# Mutating a nanobody against ribosomal protein L7AE

The target is the large-subunit ribosomal protein L7AE from Clostridiaceae, or possibly one domain of it: MQNKFIQFLGIAKRSGNVCEGYNKTEEFIKLKKLSLVIMSKESSDNTKKKFKVYCEKFKVPIIEDYSKEELGAILGREEINIIGILDKKIGDRLLELNIEESN

The binder starts as this 124-residue nanobody: QVQLVESGGGLVQTGDSLRLSCAASGRTFSKYNLGWFRQAPGKERELVAAINWDGSETYYADFAKGRFTISRDNAKNMLYLRMSSLKPEDTAVYYCAAAGGLGWYTIFVSPLYWGQGTQVTVSS

In silico complex, binder last:
Amino acid sequence: MQNKFIQFLGIAKRSGNVCEGYNKTEEFIKLKKLSLVIMSKESSDNTKKKFKVYCEKFKVPIIEDYSKEELGAILGREEINIIGILDKKIGDRLLELNIEESN
Amino acid sequence: QVQLVESGGGLVQTGDSLRLSCAASGRTFSKYNLGWFRQAPGKERELVAAINWDGSETYYADFAKGRFTISRDNAKNMLYLRMSSLKPEDTAVYYCAAAGGLGWYTIFVSPLYWGQGTQVTVSS
């Protein structure tokens, strides 16, 4: 059975609420368009540090519990390291699912 | 899902101390960042203090610094707010809240669950 967080991320993608990749996510967080940032476990230390600073500054929650392949697969990619979520309700639901599925 | 229940409110005098407790149900309590909010009649709900999931980061509003202490006990699924040197302006309903994600500030921007609140009344 596929993880509910990953399933819902797929729904977010299909509804146009996913911002994909480092450059786009950096742009959108600075424009205050994001409700959540998701980083892969494999993101470099420098990338993680940079986005944690952005997320604290712009008060955007951040998750780093999934592999780049897990995130990539549901988005139609081999892998991806950085994703932004636009809609607040979708971001909040993903936050809830992340905790519920992390055990 | 987590359920949050506050207790420890009551009527006290100016200068008194009081400890609020928030009992949480659910297996994932230790994964949540937690916080205390308060709301006085006719005012907006405001953040009092926050603590991240492992207790390594805390935040206090200016009015709370030096008088209030937030703490958590993940083994007992409890969040606490110790309040000292209470003033009439501390009169409010106090709520606990839980949020996911990294960083204490998530409690301010994405609270997921709220308790029902406990009344604190400080007489002059």
């Amino acid at each position: 059975m596929q993880n509910k967080f990953i399933q819902f991320l797929g729904i977010a993608k299909r509804s146009g609420n996913v911002c994909e990749g480092y450059n786009k996510t950096e742009e959108f967080i600075k424009l205050k368009k994001l409700s959540l940032v998701i980083m892969s476990k494999e993101s470099s230390d420098n990338t993680k540090k940079k986005f944690k600073v952005y997320c604290e500054k712009f008060k955007v929650p951040i998750i780093e519990d999934y592999s780049k392949e897990e995130l990539g697969a549901i988005l139609g990619r081999e892998e991806i390291n950085i994703i932004g979520i636009l809609d607040k309700k979708i971001g909040d639901r993903l936050l809830e699912l992340n905790i519920e599925e992390s055990n | 899902q987590v359920q949050l229940v506050e207790s420890g409110g009551g009527l006290v005098q100016t200068g008194d101390s009081l400890r609020l407790s928030c009992a949480a149900s659910g297996r994932t309590f230790s994964k949540y960042n937690l916080g205390w909010f308060r709301q006085a009649p006719g005012k907006e709900r405001e953040l009092v203090a926050a603590i991240n999931w492992d207790g390594s980061e805390t935040y206090y509003a200016d009015f709370a610094k030096g008088r209030f202490t937030i703490s958590r006990d993940n083994a007992k699924n409890m969040l606490y707010l110790r309040m000292s040197s209470l003033k009439p302006e501390d009169t409010a309903v106090y709520y606990c809240a839980a949020a996911g994600g990294l960083g204490w500030y998530t409690i301010f921007v994405s609270p997921l669950y709220w308790g029902q609140g406990t009344q604190v009344t400080v007489s002059s």

The site spans a target helix carrying C55 and E56, the loop from K59 to E64, and a helical stretch from K88 toward the C-terminus. The nanobody reaches it mainly through CDR3, with help from CDR1. Numbering runs sequentially along each chain and follows no antibody scheme.

All structures and effects here come from a prediction model, and real binding may differ. Each mutant is built on, and compared with, the best design so far, called the incumbent.

## CDR3 along the target's loop

What happens with Y to S at position 105 of the binder? The predicted effect is strongly negative. The CDR3 tyrosine lies against target C55, E56, K59 and V60 and hydrogen bonds to the V60 backbone. With serine, the model cannot place the binder reliably, perhaps because so short a side chain cannot span that surface.

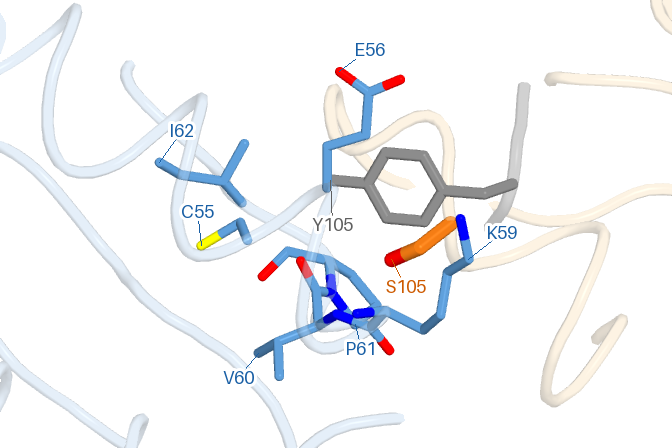
Y to S at position 105, overlaid on the earlier pose near C55, E56 and K59 to I62, with the old side chain gray, the new one orange and target residues blue. Each close-up shows one of several predicted models, with close polar atoms joined by dashes; only those that persist from model to model count as bonds in the text.

How about Y to I at position 105? This too is predicted to be highly deleterious, and the binding pose becomes uncertain. Isoleucine is hydrophobic, but it has neither the flat ring nor a hydroxyl to offer the target's V60 backbone.

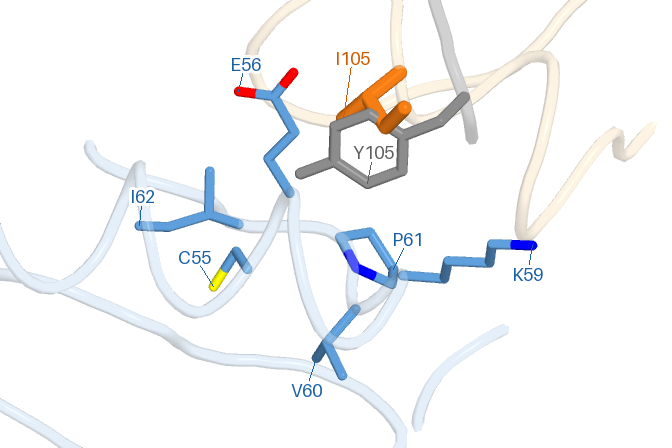
Y to I at position 105, with target C55, E56 and K59 to I62.

What does L to I at position 102 do? It is predicted to be beneficial, and this mutant becomes the incumbent. Both CDR3 residues form a backbone-to-backbone hydrogen bond with target I62 and rest against I62 and E64, so the contacts do not explain the gain. Isoleucine's preference for an extended backbone may suit that pairing.

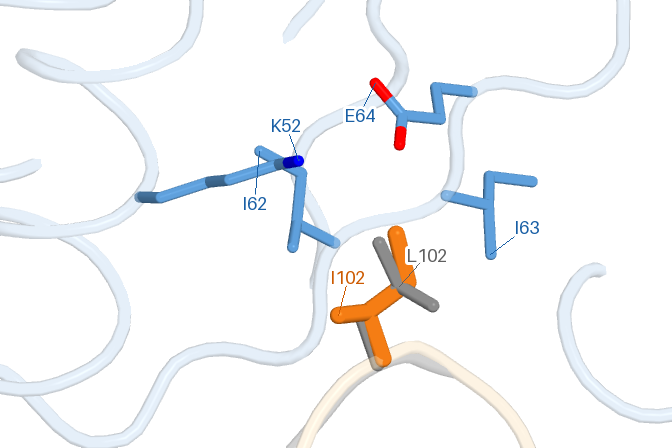
L to I at position 102, with target K52, I62, I63 and E64.

## CDR3 between the loop and the helix

How does S to N at position 110 fare? The predicted effect is negative. Asparagine keeps the serine's hydrogen bonds to target K88 and D92 and also touches P61. However, binder T106 and V109 lose P61, and Y105 loses K59, suggesting that the extra bulk nudges CDR3 out of place.

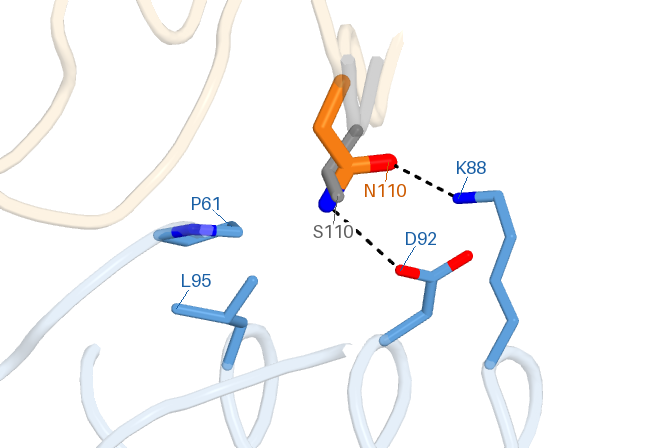
S to N at position 110, with target P61, K88, D92 and L95.

What follows from G to L at position 100 of the binder? The mutation is predicted to be severely deleterious. This CDR3 glycine only grazes target L95 and I99, and with leucine no dependable pose emerges. There may be no room for the side chain, or CDR3 may need glycine's backbone freedom.

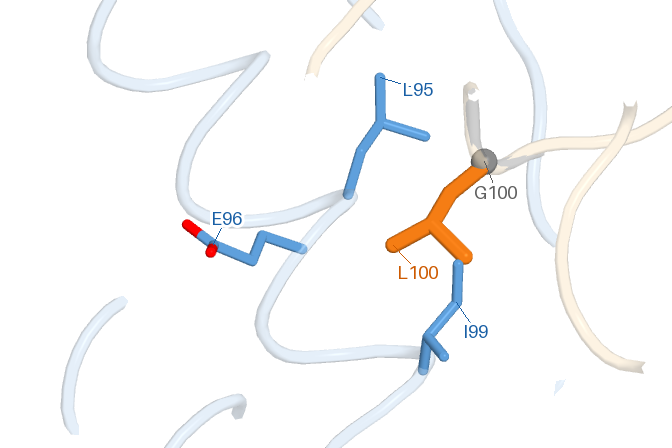
G to L at position 100, overlaid on the earlier pose near target L95, E96 and I99.

## CDR3 around K59 and D92

What about Y to I at position 105, now alongside binder I102? Again the predicted effect is strongly negative. The tyrosine's contacts with the target's helix end and loop give way to an uncertain pose, just as they did alongside L102.

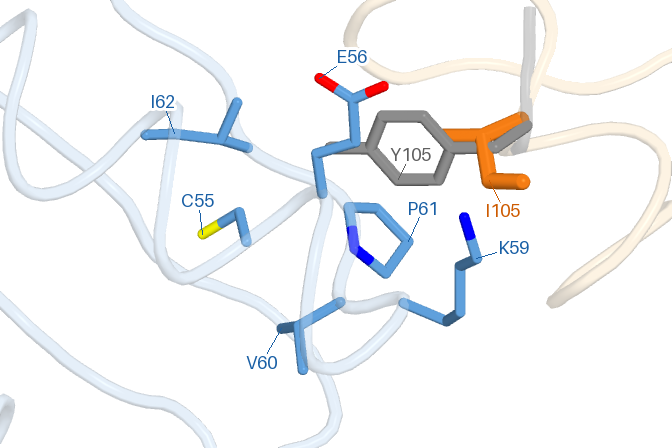
Y to I at position 105, overlaid on the earlier pose near target C55, E56 and K59 to I62.

What comes of F to E at position 108? The predicted effect is positive, and the new incumbent carries both I102 and E108. The CDR3 phenylalanine has no lasting contact with the target, whereas glutamate lies against target K59 and forms a salt bridge with it. That charge pair is the likely source of the gain.

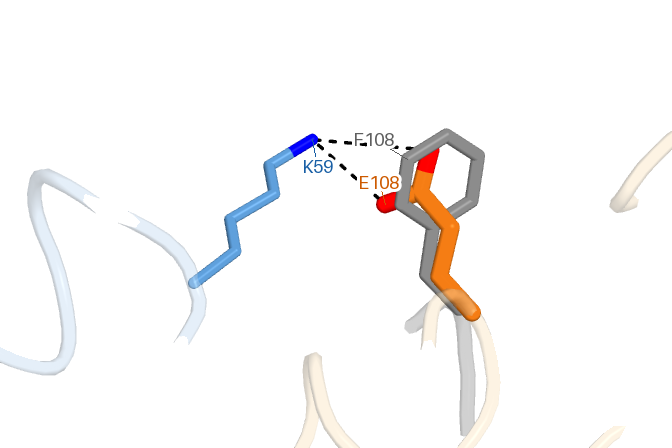
F to E at position 108, with target K59.

How is S to F at position 110 received? It is predicted to be highly deleterious. The ring meets target D92 and L95 but cannot make the serine's hydrogen bond to D92. Binder W104 gains a hydrogen bond to E56, while T28 leaves I99 and Y113 loses its hydrogen bond to E96. Such scattered changes suggest that the whole nanobody shifts to fit the ring.

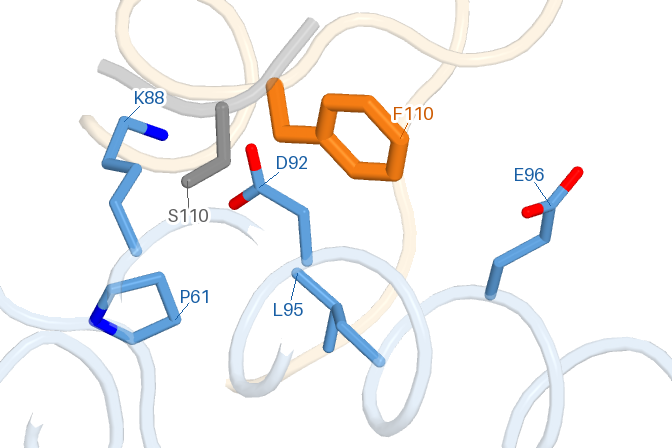
S to F at position 110, with target P61, K88, D92, L95 and E96.

What does Y to E at position 105 bring? A large negative effect is predicted, and the model finds no trustworthy arrangement. Although the tyrosine touches target K59, it also touches E56, so glutamate would bring a like charge nearby while giving up the ring.

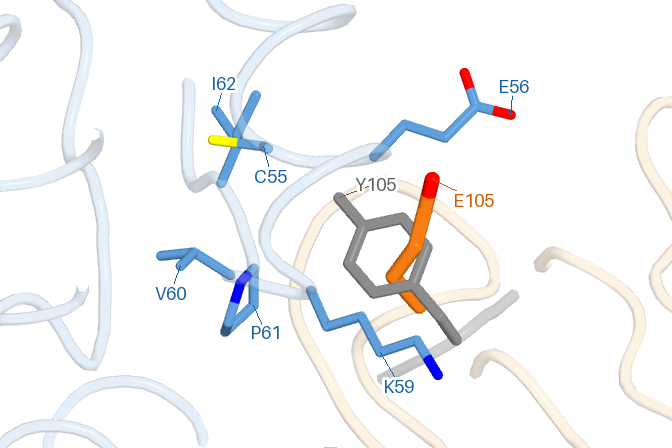
Y to E at position 105, with target C55, E56 and K59 to I62.

And I to R at position 102? This is predicted to be deleterious. Arginine keeps the backbone hydrogen bond with target I62 and the contacts with I62 and E64, but forms no salt bridge with E64. The contacts leave the loss unexplained, though a compact hydrophobic side chain may simply sit better here.

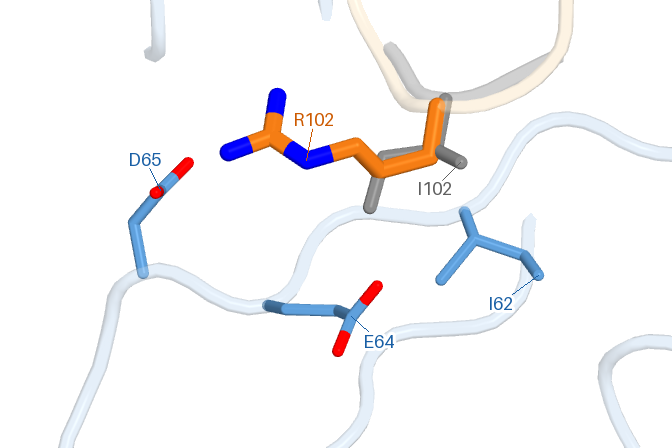
I to R at position 102, with target I62, E64 and D65.

What is the effect of V to L at position 109? The prediction is strongly negative. Leucine retains the valine's contacts with target K59 and P61 and its backbone hydrogen bond to K88, and adds V60. Meanwhile binder Y105 loses C55, K59 and its hydrogen bond to V60. One extra carbon seems enough to crowd the tyrosine aside.

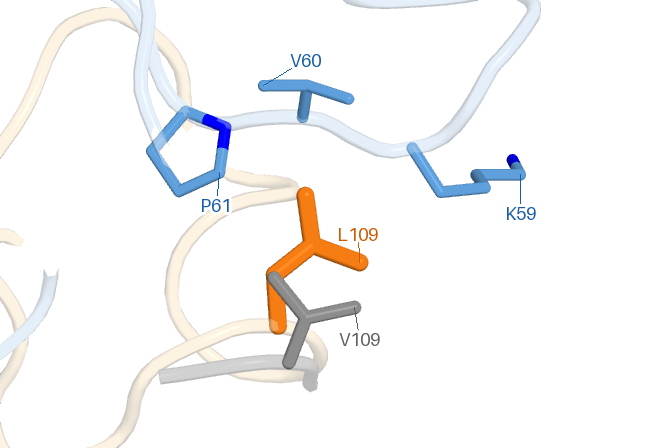
V to L at position 109, with target K59, V60 and P61.

What happens with E to R at position 108? The mutation is predicted to be deleterious. The salt bridge with target K59 disappears, and arginine finds no stable partner, as might be expected of a positive charge near lysine. Binder I102 picks up I63, but V109 loses P61 and its hydrogen bond to K88.

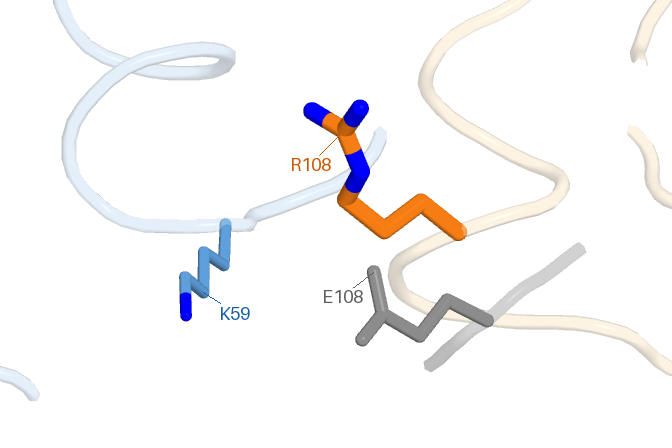
E to R at position 108, with target K59.

## CDR1 and CDR3 across the site

How does Y to L at position 32 turn out? It is predicted to be beneficial, so L32 joins I102 and E108 in the incumbent. This CDR1 residue touches target I99 before and after, and binder Y113 loses its hydrogen bond to E96. The contacts offer no clear reason for the gain, but a smaller aliphatic side chain may fit I99 more comfortably.

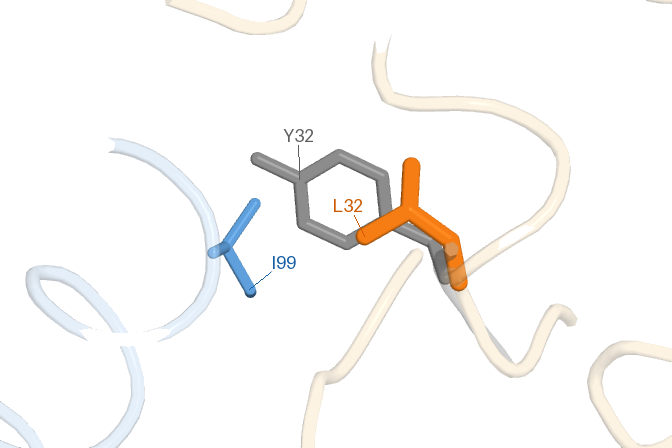
Y to L at position 32, with target I99.

What about S to E at position 110? The predicted effect is strongly negative. In place of the serine's hydrogen bonds to target K88 and D92, glutamate forms a salt bridge with K88 but sits against the negatively charged D92. Binder I102 gains K52, while E108 loosens against K59, V109 loses its bond to K88 and L112 leaves D92. Repulsion probably adds to the size problem suggested by asparagine and phenylalanine.

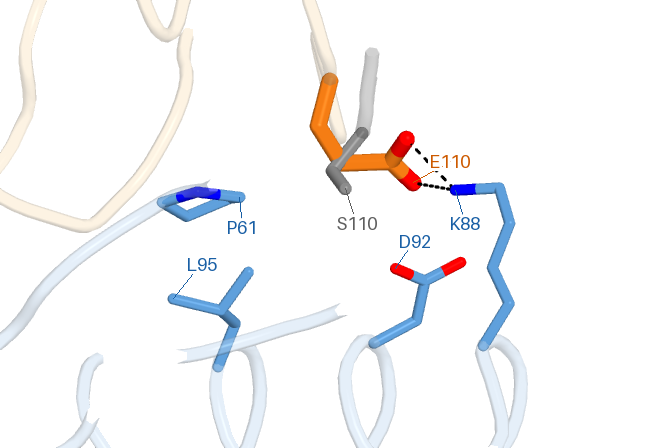
S to E at position 110, with target P61, K88, D92 and L95.

What does K to R at position 31 change? It is predicted to be neutral, and the incumbent keeps K31. In the incumbent, this CDR1 lysine touches and hydrogen bonds to target S102. Arginine does the same and adds a salt bridge with D65, hydrogen bonds to N98 and contact with I99. These bring no net gain, possibly because exposed polar groups are already well served by water.

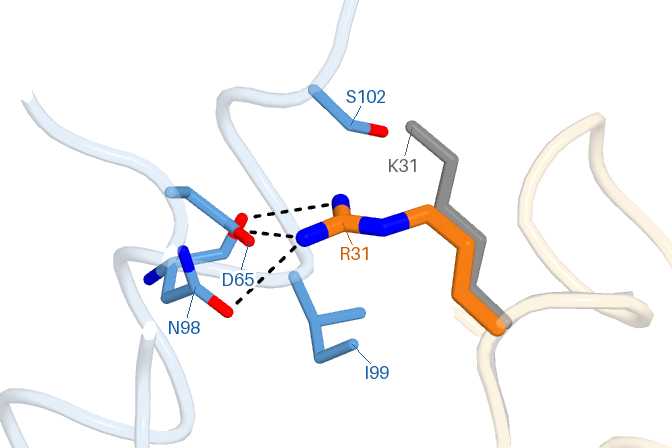
K to R at position 31, with target D65, N98, I99 and S102.

How does Y to D at position 105 fare? It is predicted to be severely deleterious, leaving the pose unresolved. Like serine, isoleucine and glutamate, aspartate presumably cannot both cover the target surface from C55 to V60 and reach the V60 backbone.

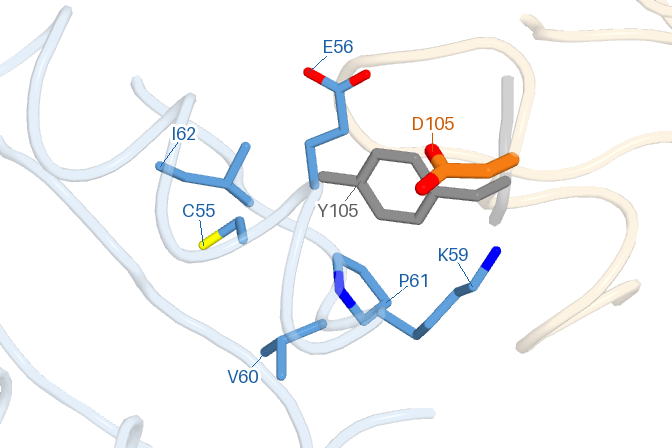
Y to D at position 105, with target C55, E56 and K59 to I62.

What follows from I to V at position 107? The predicted effect is negligible, and I107 stays. Neither side chain at this CDR3 position makes a persistent contact with the target, which probably explains why removing a carbon matters so little.

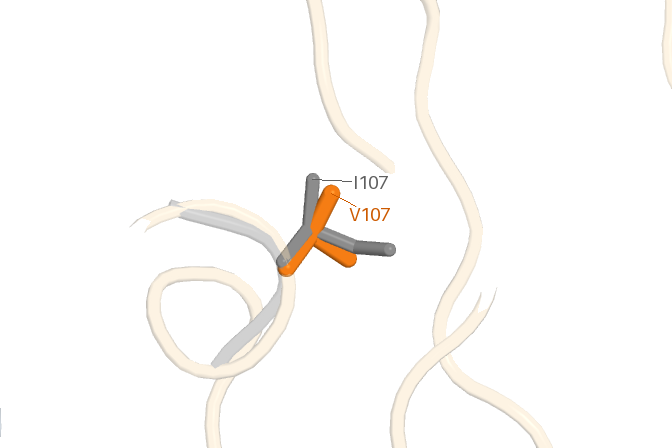
I to V at position 107, with no target residue close enough to draw.

And L to I at position 32? This is predicted to be neutral, so L32 remains. Both isomers lean on target I99, which appears indifferent to where the side chain branches.

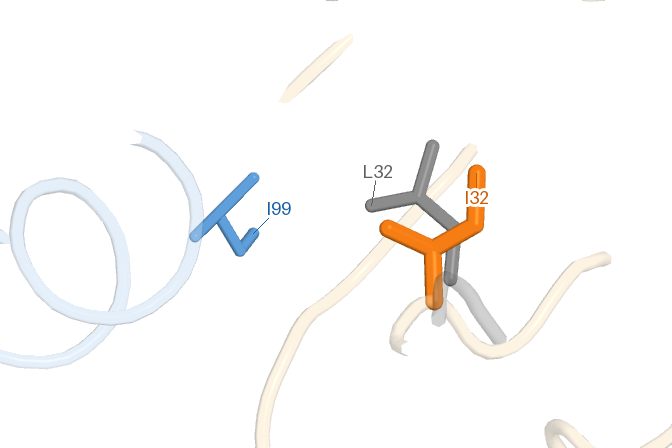
L to I at position 32, with target I99.

## The interface as a whole

The best design combines Y to L at position 32, L to I at position 102 and F to E at position 108. It is predicted to be far better than the starting nanobody, with a confidently modelled interface.

Its sequence is: QVQLVESGGGLVQTGDSLRLSCAASGRTFSKLNLGWFRQAPGKERELVAAINWDGSETYYADFAKGRFTISRDNAKNMLYLRMSSLKPEDTAVYYCAAAGGIGWYTIEVSPLYWGQGTQVTVSS

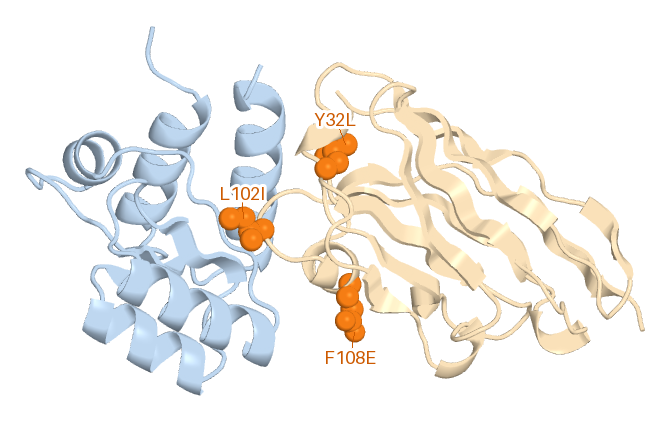
The final complex, with the target pale blue, the binder pale orange and side chains that differ from the start shown as orange spheres.

The predictions favor a CDR3 that fits closely between the target's loop and helix. Binder position 105 wants its tyrosine, covering C55, E56, K59 and V60 and hydrogen bonding to the V60 backbone, though no other aromatic was tried. Position 102 pairs with the backbone of target I62 and does best with isoleucine, while position 108 favors a negative charge facing K59. In CDR1, leucine or isoleucine at position 32 suits target I99.

Elsewhere the model prefers the small residues already present: glycine at binder position 100, valine at 109 against target K59 and P61, and serine at 110 bonding to K88 and D92. It argues against added bulk at these three positions, arginine at 102 or 108, and an acid beside target D92. A new contact is not expected to pay if it dislodges its neighbors, especially binder Y105.